Student: The target is 40S ribosomal protein S25 from Lotharella: MVSKKSTRKITNLNTTFSKKISNLSPMIKNDILKEIKLKKVFTSLSISCLLNIKHSIILHIIEKLMFEKHLILIQYSTKEKFYILINPDII

The starting nanobody, numbered sequentially, is: QVQLVETGGGLVQAGGSLRLSCAASGNGVSRAVFGWFRQAPGKQRELVAAITSDDDPVYADSVKGRFTISRDNTKGSVYLQMNSLKPEDTAVYYCAAFLYSDSGKQESYWGRGTQVTVSS

Here is the predicted structure of the unmutated complex.
């Protein structure tokens, strides 16, 4: 466990840390899905900021969840989109 | 097609209560997510509360503890119980339904709205 923690901290020094994590780590994908399941109602930015993960990565996961009809999109202004989790079987 | 008709709006004094009703009819009503939205003059429309087909409610922070959303699938009705009303709750309130069509597209349906006015 200690060596894994040390390796994780080394990867945090990369300038593209968030992008690398999304491309390489199913654990980070699962962290995003867990947060979505917990919140149930969320914006893409709220997840991105909370987890410190690049916004485009969150949008990609949301797009996949929308395709599989796990989410309902509600957009009632040009500025605000939010999503409601309707099928919690996402992990 | 889903049709939505709101009733129950009106004039009420601050601290009072109102109950809004939304009669929903049409194909897919039982699997829809319903929401109550409001729009005050000069402001953008905002979510007040939503409820899933599994009766799982969510609320805007500004109404938590004061408003309760519920649904009765046997009547095809959605309700918003509004307690401890404040002048800033004054708005047109809209019932909305969101569902996936048989073709898999997300569809949204909106009622025409009901006015709620809270006097100080």
């Amino acid at each position: 466990m200690v060596s894994k923690k040390s390796t994780r901290k080394i990867t945090n020094l990369n300038t593209t840390f968030s992008k690398k994590i999304s491309n390489l780590s199913p654990m980070i994908k699962n962290d995003i899905l867990k947060e979505i399941k917990l919140k149930k109602v969320f914006t893409s930015l709220s997840i991105s900021c909370l987890l410190n993960i690049k916004h485009s990565i969150i949008l990609h996961i949301i797009e996949k969840l929308m395709f599989e009809k796990h989410l309902i999109l509600i957009q009632y202004s040009t500025k605000e989109k939010f999503y409601i989790l309707i099928n919690p079987d996402i992990i | 097609q889903v049709q939505l008709v709101e009733t129950g709006g009106g004039l009420v004094q601050a601290g009072g209560s109102l109950r809004l009703s939304c009669a929903a009819s049409g194909n897919g009503v039982s699997r829809a997510v319903f929401g109550w939205f409001r729009q005050a003059p000069g402001k953008q429309r905002e979510l007040v509360a939503a409820i899933t087909s599994d009766d799982d409610p969510v609320y805007a922070d500004s109404v938590k503890g004061r408003f309760t959303i519920s649904r009765d699938n046997t009547k095809g009705s959605v309700y918003l119980q509004m307690n401890s009303l404040k002048p800033e709750d004054t708005a047109v309130y809209y019932c909305a339904a969101f569902l996936y069509s048989d073709s898999g597209k997300q569809e949204s349906y909106w009622g025409r709205g009901t006015q709620v006015t809270v006097s100080s």

Tutor: All structures and outcomes here are computed predictions about the interface, not measurements.

Student: Binder Val33 touches target Ile86, and Gln106 contacts target Ile72 and hydrogen-bonds to Leu73's backbone. My colleague expects V33L with Q106L to weaken binding. Do you?

Tutor: Yes, the prediction is far worse, with no reliable pose. Leucine's side chain cannot hydrogen-bond, which may matter at 106.

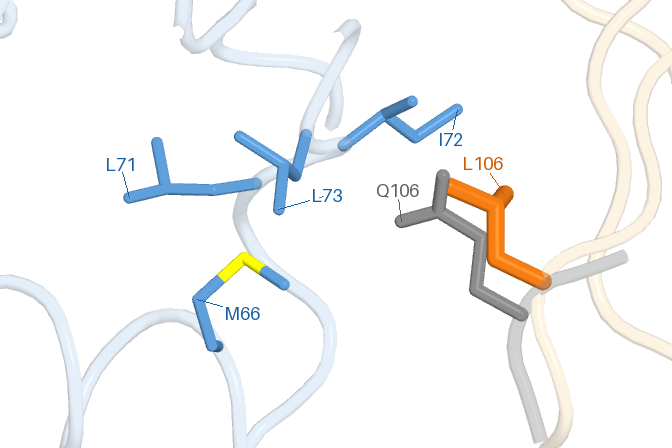
Q106L (old side chain gray, new orange) beside target Leu71, Ile72 and Leu73 (blue). Only one of the repeated predictions is pictured each time, with dashes for its possible hydrogen bonds; only those that persist from model to model count as bonds in the text.

Student: Binder Asp56 forms a salt bridge with target Lys40. Tyr100 lies against target Lys69, Ile72 and Ile86, hydrogen-bonding to Leu71's backbone. Your estimate for D56L with Y100S?

Tutor: Much weaker binding, by this estimate, and no trustworthy pose. Losing both the charge pair and the ring is probably too costly.

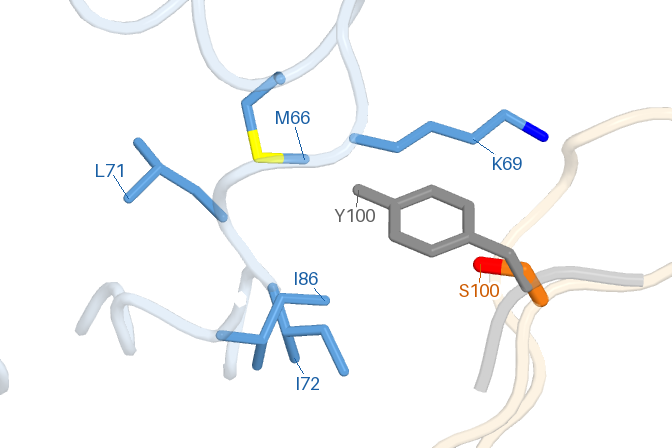
Y100S beside target Lys69, Leu71, Ile72 and Ile86.

Student: Binder Val58 touches target Val41, and Leu99 grazes target Ile72. Claim: V58T with L99F binds better. Agree?

Tutor: Agree, as predicted, so both carry forward. Thr58 adds target Lys40, perhaps suiting that polar neighbor, while Phe99 still only grazes Ile72. Neither can be credited alone.

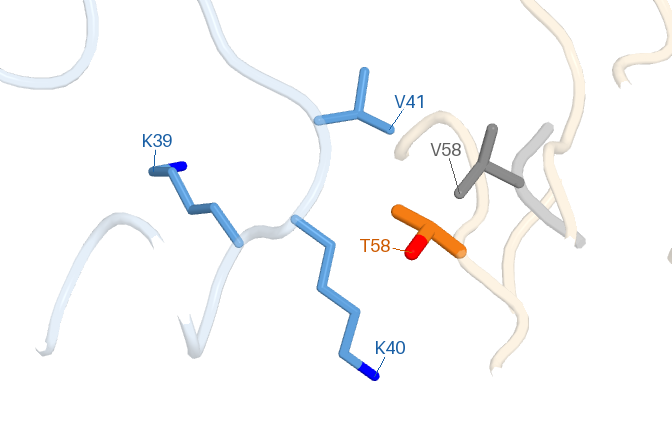
V58T beside target Lys40 and Val41.

Student: Binder Ala50 brushes target Ile84, and Tyr100 retains its contacts. Better or worse after A50G with Y100L?

Tutor: Far worse than the best design so far, in the model. Gly50 loses contact, and Leu100 keeps only target Ile86, presumably lacking tyrosine's reach and hydroxyl.

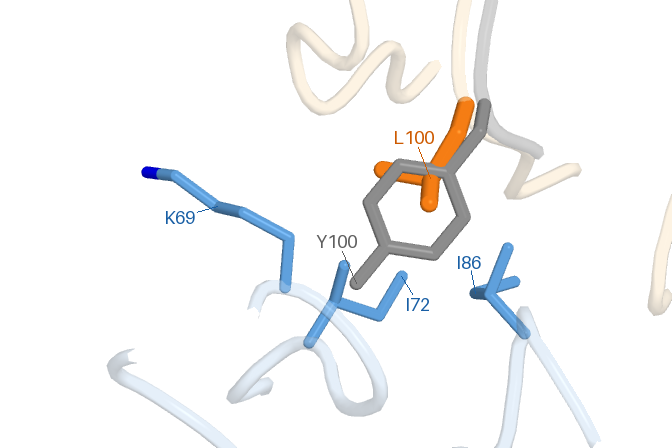
Y100L near target Lys69, Ile72 and Ile86, with the old binder overlaid on the new pose.

Student: Say we introduce S53R and D56S. Binder Ser53 has no steady contact, and Asp56 pairs with target Lys40. Gain, loss or no change?

Tutor: A predicted gain, and both stay. Arg53 lies along target Ile86 and Asn87, with a backbone-to-backbone hydrogen bond to Ile86. Ser56 still touches Lys40. The new CDR2 contacts seem to outweigh the lost salt bridge.

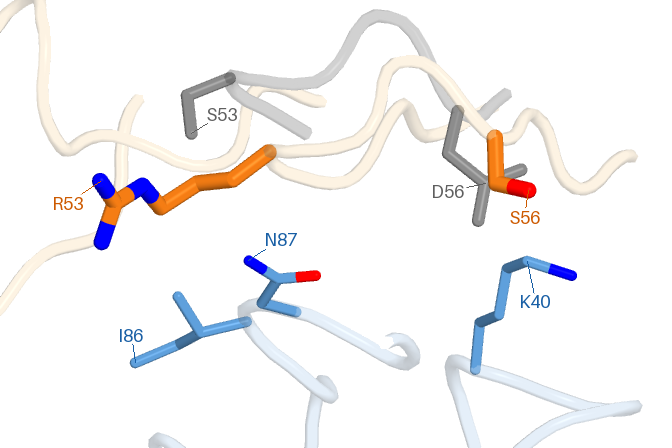
D56S and S53R beside target Lys40, Ile86 and Asn87.

Student: Binder Lys105 and Ser108 have no steady contacts. Is my colleague right that K105E with S108G binds more poorly?

Tutor: Yes, according to the prediction. Glu105 skims target Thr7 and Lys9, and Gly108 makes a backbone hydrogen bond with target Ser6. These contacts don't explain the loss.

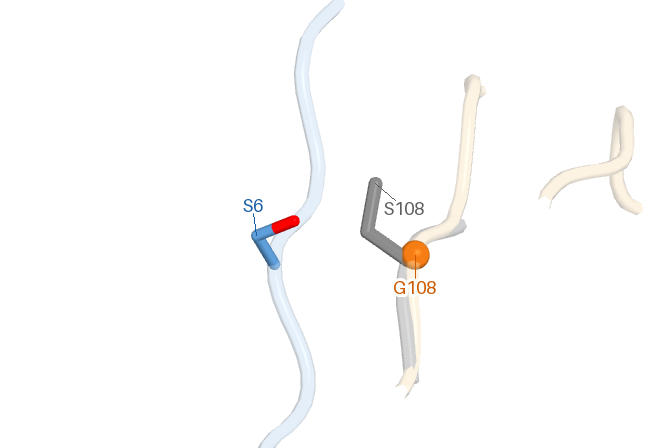
S108G near target Ser6, with the old binder overlaid on the new pose.

Student: What is your estimate for R53D with D54N? Binder Arg53 holds target Ile86 and Asn87, while Asp54 touches target Pro88 and the like-charged Asp89.

Tutor: Predicted binding weakens greatly. Asp53 loses contact and Asn54 only brushes Ile86. A short, acidic side chain probably cannot replace arginine's long one near Asp89.

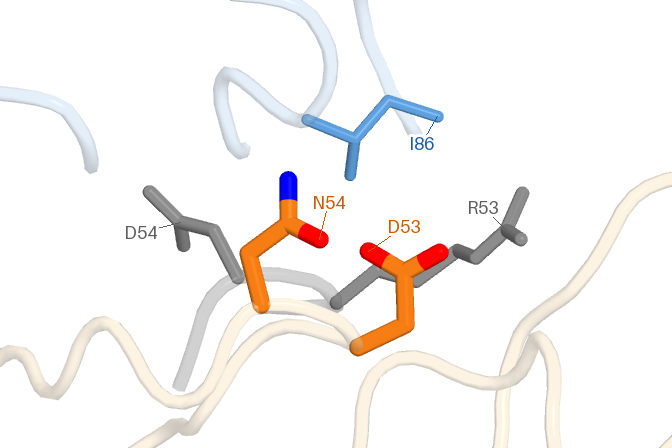
D54N and R53D near target Ile86, with the old binder overlaid on the new pose.

Student: Binder Val33 touches target Ile84 and Ile86, and Tyr100 spans target Lys69, Leu71, Ile72 and Ile86. Claim: V33L with Y100R improves binding.

Tutor: Disagree; it is predicted to be far worse, with no dependable pose. Arginine may fit badly between a lysine and hydrophobic residues, though Leu33 could contribute.

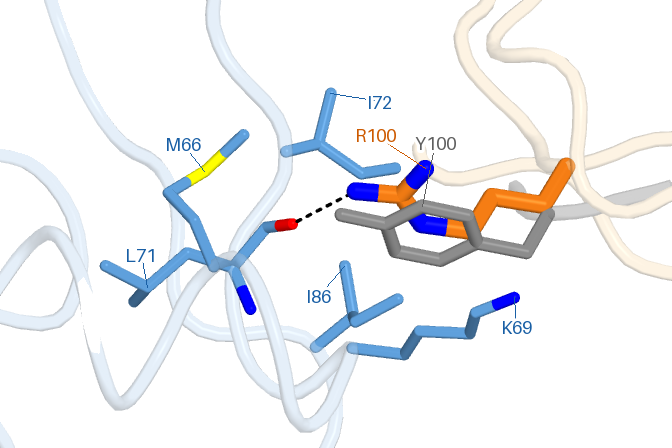
Y100R beside target Lys69, Leu71, Ile72 and Ile86.

Student: Binder Phe99 grazes target Ile72, and Gln106 bonds to target Leu73's backbone. Better or worse after F99V with Q106L?

Tutor: Much worse, computationally. The binder docks differently, with Val99 out of contact and Leu106 against target Val41, Phe42 and Phe82. Glutamine's hydrogen bond may help fix the orientation.

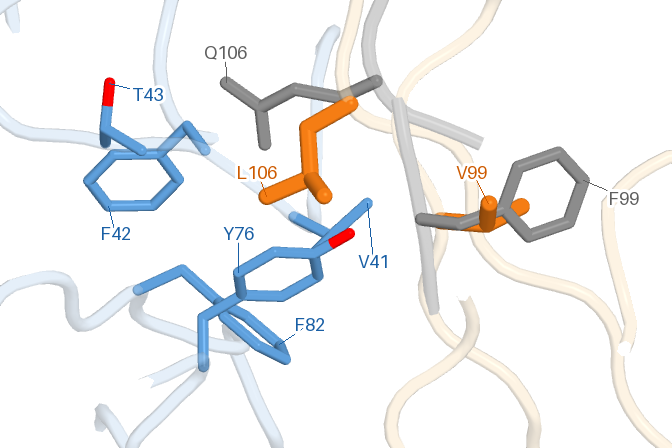
Q106L and F99V with target Val41, Phe42 and Phe82, the old binder overlaid on the new pose.

Student: Say we make V33I and G104M. Binder Val33 meets target Ile84 and Ile86, and Gly104 skims target Lys69. Gain or loss?

Tutor: No real change is predicted, so neither is kept. Ile33 adds target Ile72 and Met104 rests against Lys69. Isoleucine, branched like valine, seems tolerated, but extra contact need not help.

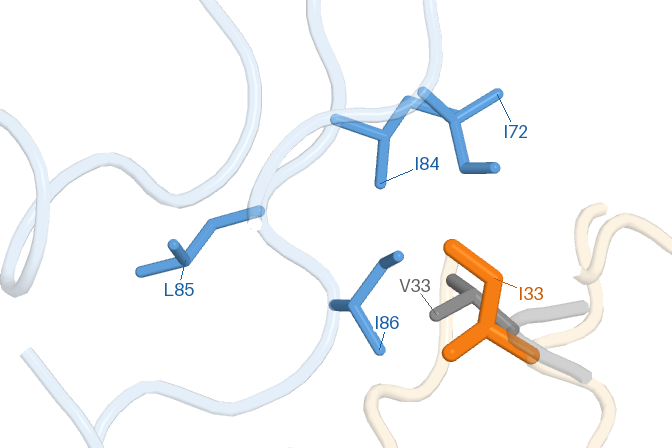
V33I beside target Ile72, Ile84 and Ile86.

Student: Binder Thr52 touches target Lys40 and Pro88, and Asp54 touches target Pro88 and Asp89. My colleague expects T52I with D54Y to bind worse. Your opinion?

Tutor: The prediction agrees. Ile52 trades Pro88 for target Ile84, and Tyr54 has no steady contact. Larger side chains may unseat this loop.

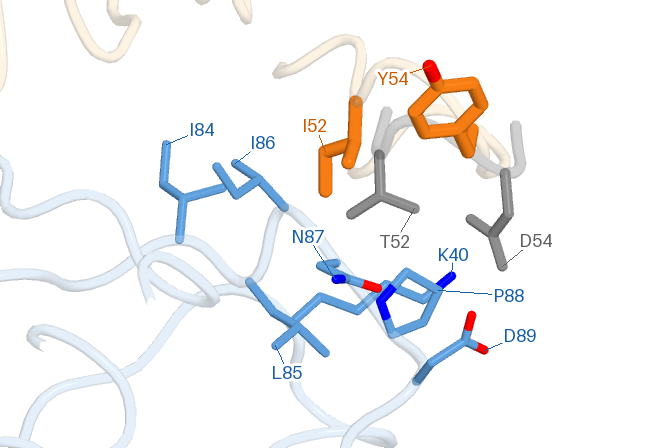
T52I and D54Y near target Lys40, Ile84, Pro88 and Asp89.

Student: Your estimate for D54N with T58Y? Binder Asp54 sits by target Asp89, while Thr58 touches target Lys40 and hydrogen-bonds to Lys39's backbone.

Tutor: Binding strengthens, by this estimate, and both carry forward. Asn54 hydrogen-bonds to Asp89, plausibly turning repulsion into attraction. Tyr58 gives up threonine's contacts to lie against target Val41. The earlier loss with D54N therefore probably came from R53D.

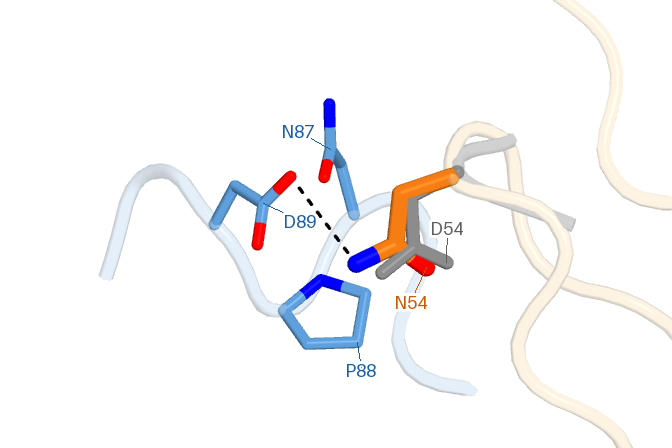
D54N beside target Asn87, Pro88 and Asp89.

Student: Binder Thr52 touches target Lys40 and Pro88, and Tyr100 still bonds to target Leu71. Claim: T52D with Y100L beats the best design so far.

Tutor: Disagree; modelled binding is far worse. Asp52 loses contact, Leu100 keeps only target Lys69, and binder Arg53 releases target Ile86. Again, leucine seems unable to span tyrosine's site.

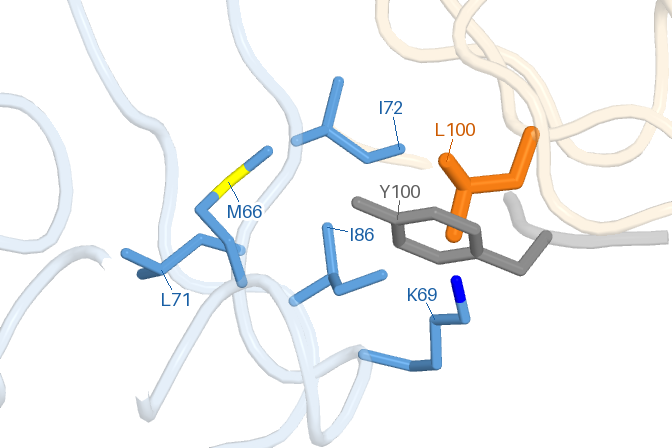
Y100L near target Lys69, Leu71, Ile72 and Ile86.

Student: Binder Pro57's backbone hydrogen-bonds to target Lys40, and Tyr58 touches target Val41. Better or worse after P57D with Y58R?

Tutor: Far worse, the model suggests. Asp57 merely brushes Lys40. Arg58 keeps Val41 and bonds to target Leu85's backbone, but brings positive charge beside Lys40. Repulsion and losing proline's rigidity could both hurt.

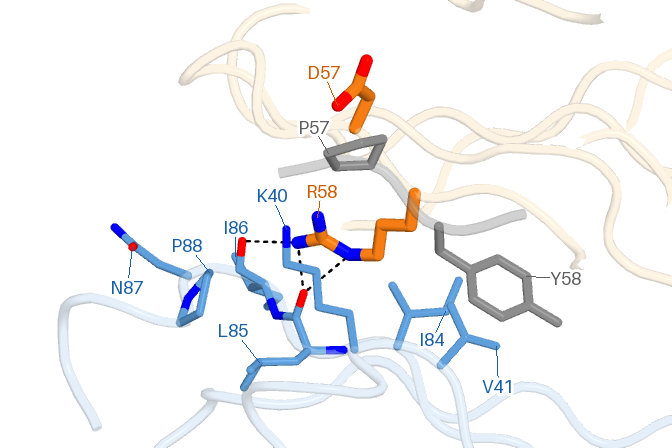
Y58R and P57D near target Lys40, Val41 and Leu85.

Student: Say we introduce F98H and F99I. Binder Phe98 covers target Ile72, Ile74 and Ile84, while Phe99 grazes Ile72. Gain or loss?

Tutor: A large predicted loss. Ile99 still grazes Ile72, but His98 misses Ile84. A smaller, polar ring probably suits these isoleucines poorly.

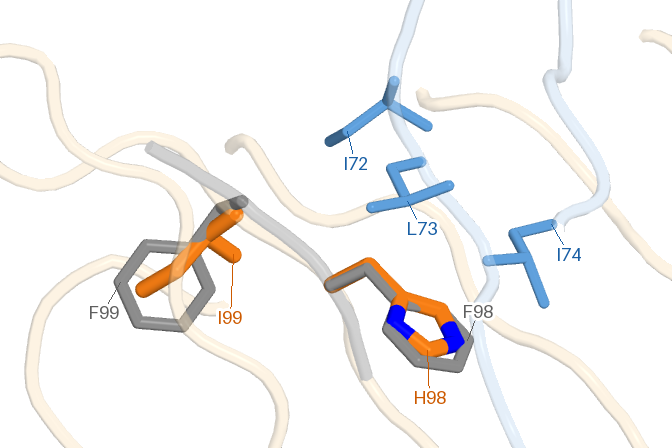
F98H and F99I near target Ile72 and Ile74, with the old binder overlaid on the new pose.

Student: Binder Ser56 touches target Lys40, and Tyr58 touches target Val41. Does S56N with Y58F bind more poorly, as my colleague thinks?

Tutor: Yes, in the prediction. Both contacts persist, but binder Asn54 shifts from target Pro88 and Asp89 to Asn87. That may be the cost, though which mutation causes it is unclear.

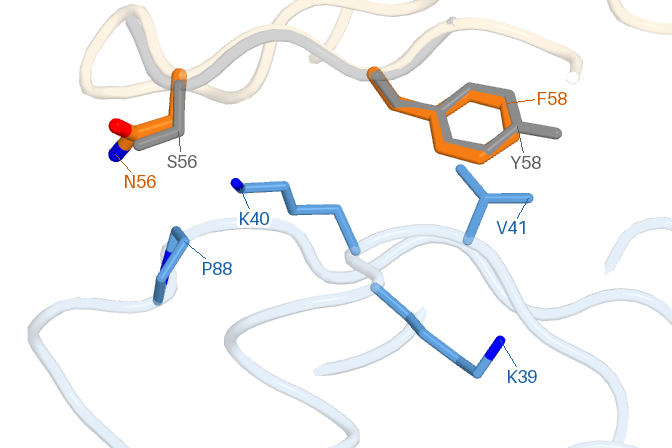
Y58F and S56N beside target Lys40 and Val41.

Student: Your estimate for S56Y with F98I? Binder Ser56 meets target Lys40, and Phe98 covers target Ile72, Ile74 and Ile84.

Tutor: Much weaker, by this estimate. Tyr56 adds target Pro88 while binder Thr52 loses Lys40 and Pro88, suggesting crowding. Ile98 misses Ile84, so hydrophobicity without phenylalanine's reach may not suffice.

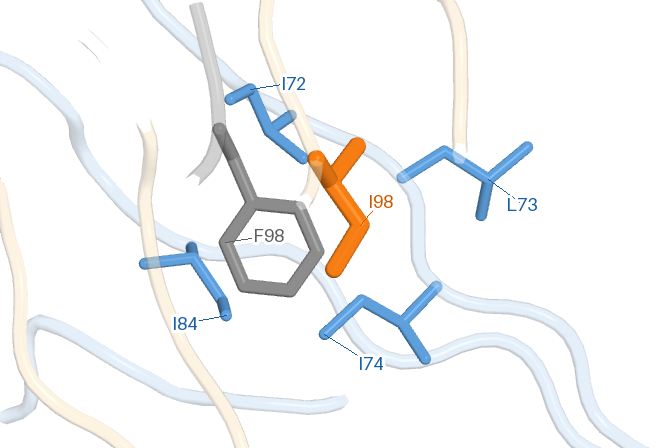
F98I near target Ile72, Ile74 and Ile84.

Student: Which design is best overall?

Tutor: The mutant carrying S53R, D54N, D56S, V58Y and L99F. It has a confidently modelled interface and is predicted to bind far better than the start: QVQLVETGGGLVQAGGSLRLSCAASGNGVSRAVFGWFRQAPGKQRELVAAITRNDSPYYADSVKGRFTISRDNTKGSVYLQMNSLKPEDTAVYYCAAFFYSDSGKQESYWGRGTQVTVSS

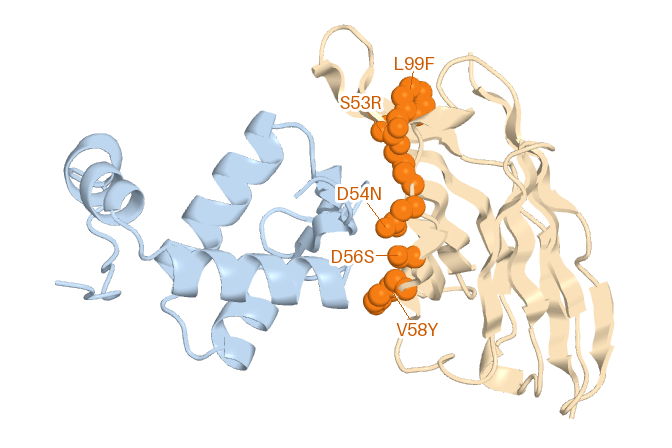
The final complex, target pale blue and binder pale orange, with side chains changed from the start as orange spheres.

Student: What does this target want from a binder?

Tutor: The predictions favor covering its hydrophobic patch of Ile72, Ile74, Ile84 and Ile86 with binder Phe98, Tyr100 and valine or isoleucine at 33. Binder Tyr100 and Gln106 also supply hydrogen bonds to the target backbone at Leu71 and Leu73, and framework Leu47 meets target Val41 and Phe82.

In CDR2, they favor a long Arg53 along target Ile86 and Asn87, a neutral Asn54 bonding to target Asp89, compact Thr52 and Ser56 with Pro57 by target Lys40, and Tyr58 against target Val41.

They disfavor replacing the aromatics at 98 and 100, leucine at 33 or 106, bulk at 52, 54 or 56, and like charges beside target Lys40 or Asp89. Since mutations came in pairs, each single-position preference remains an inference.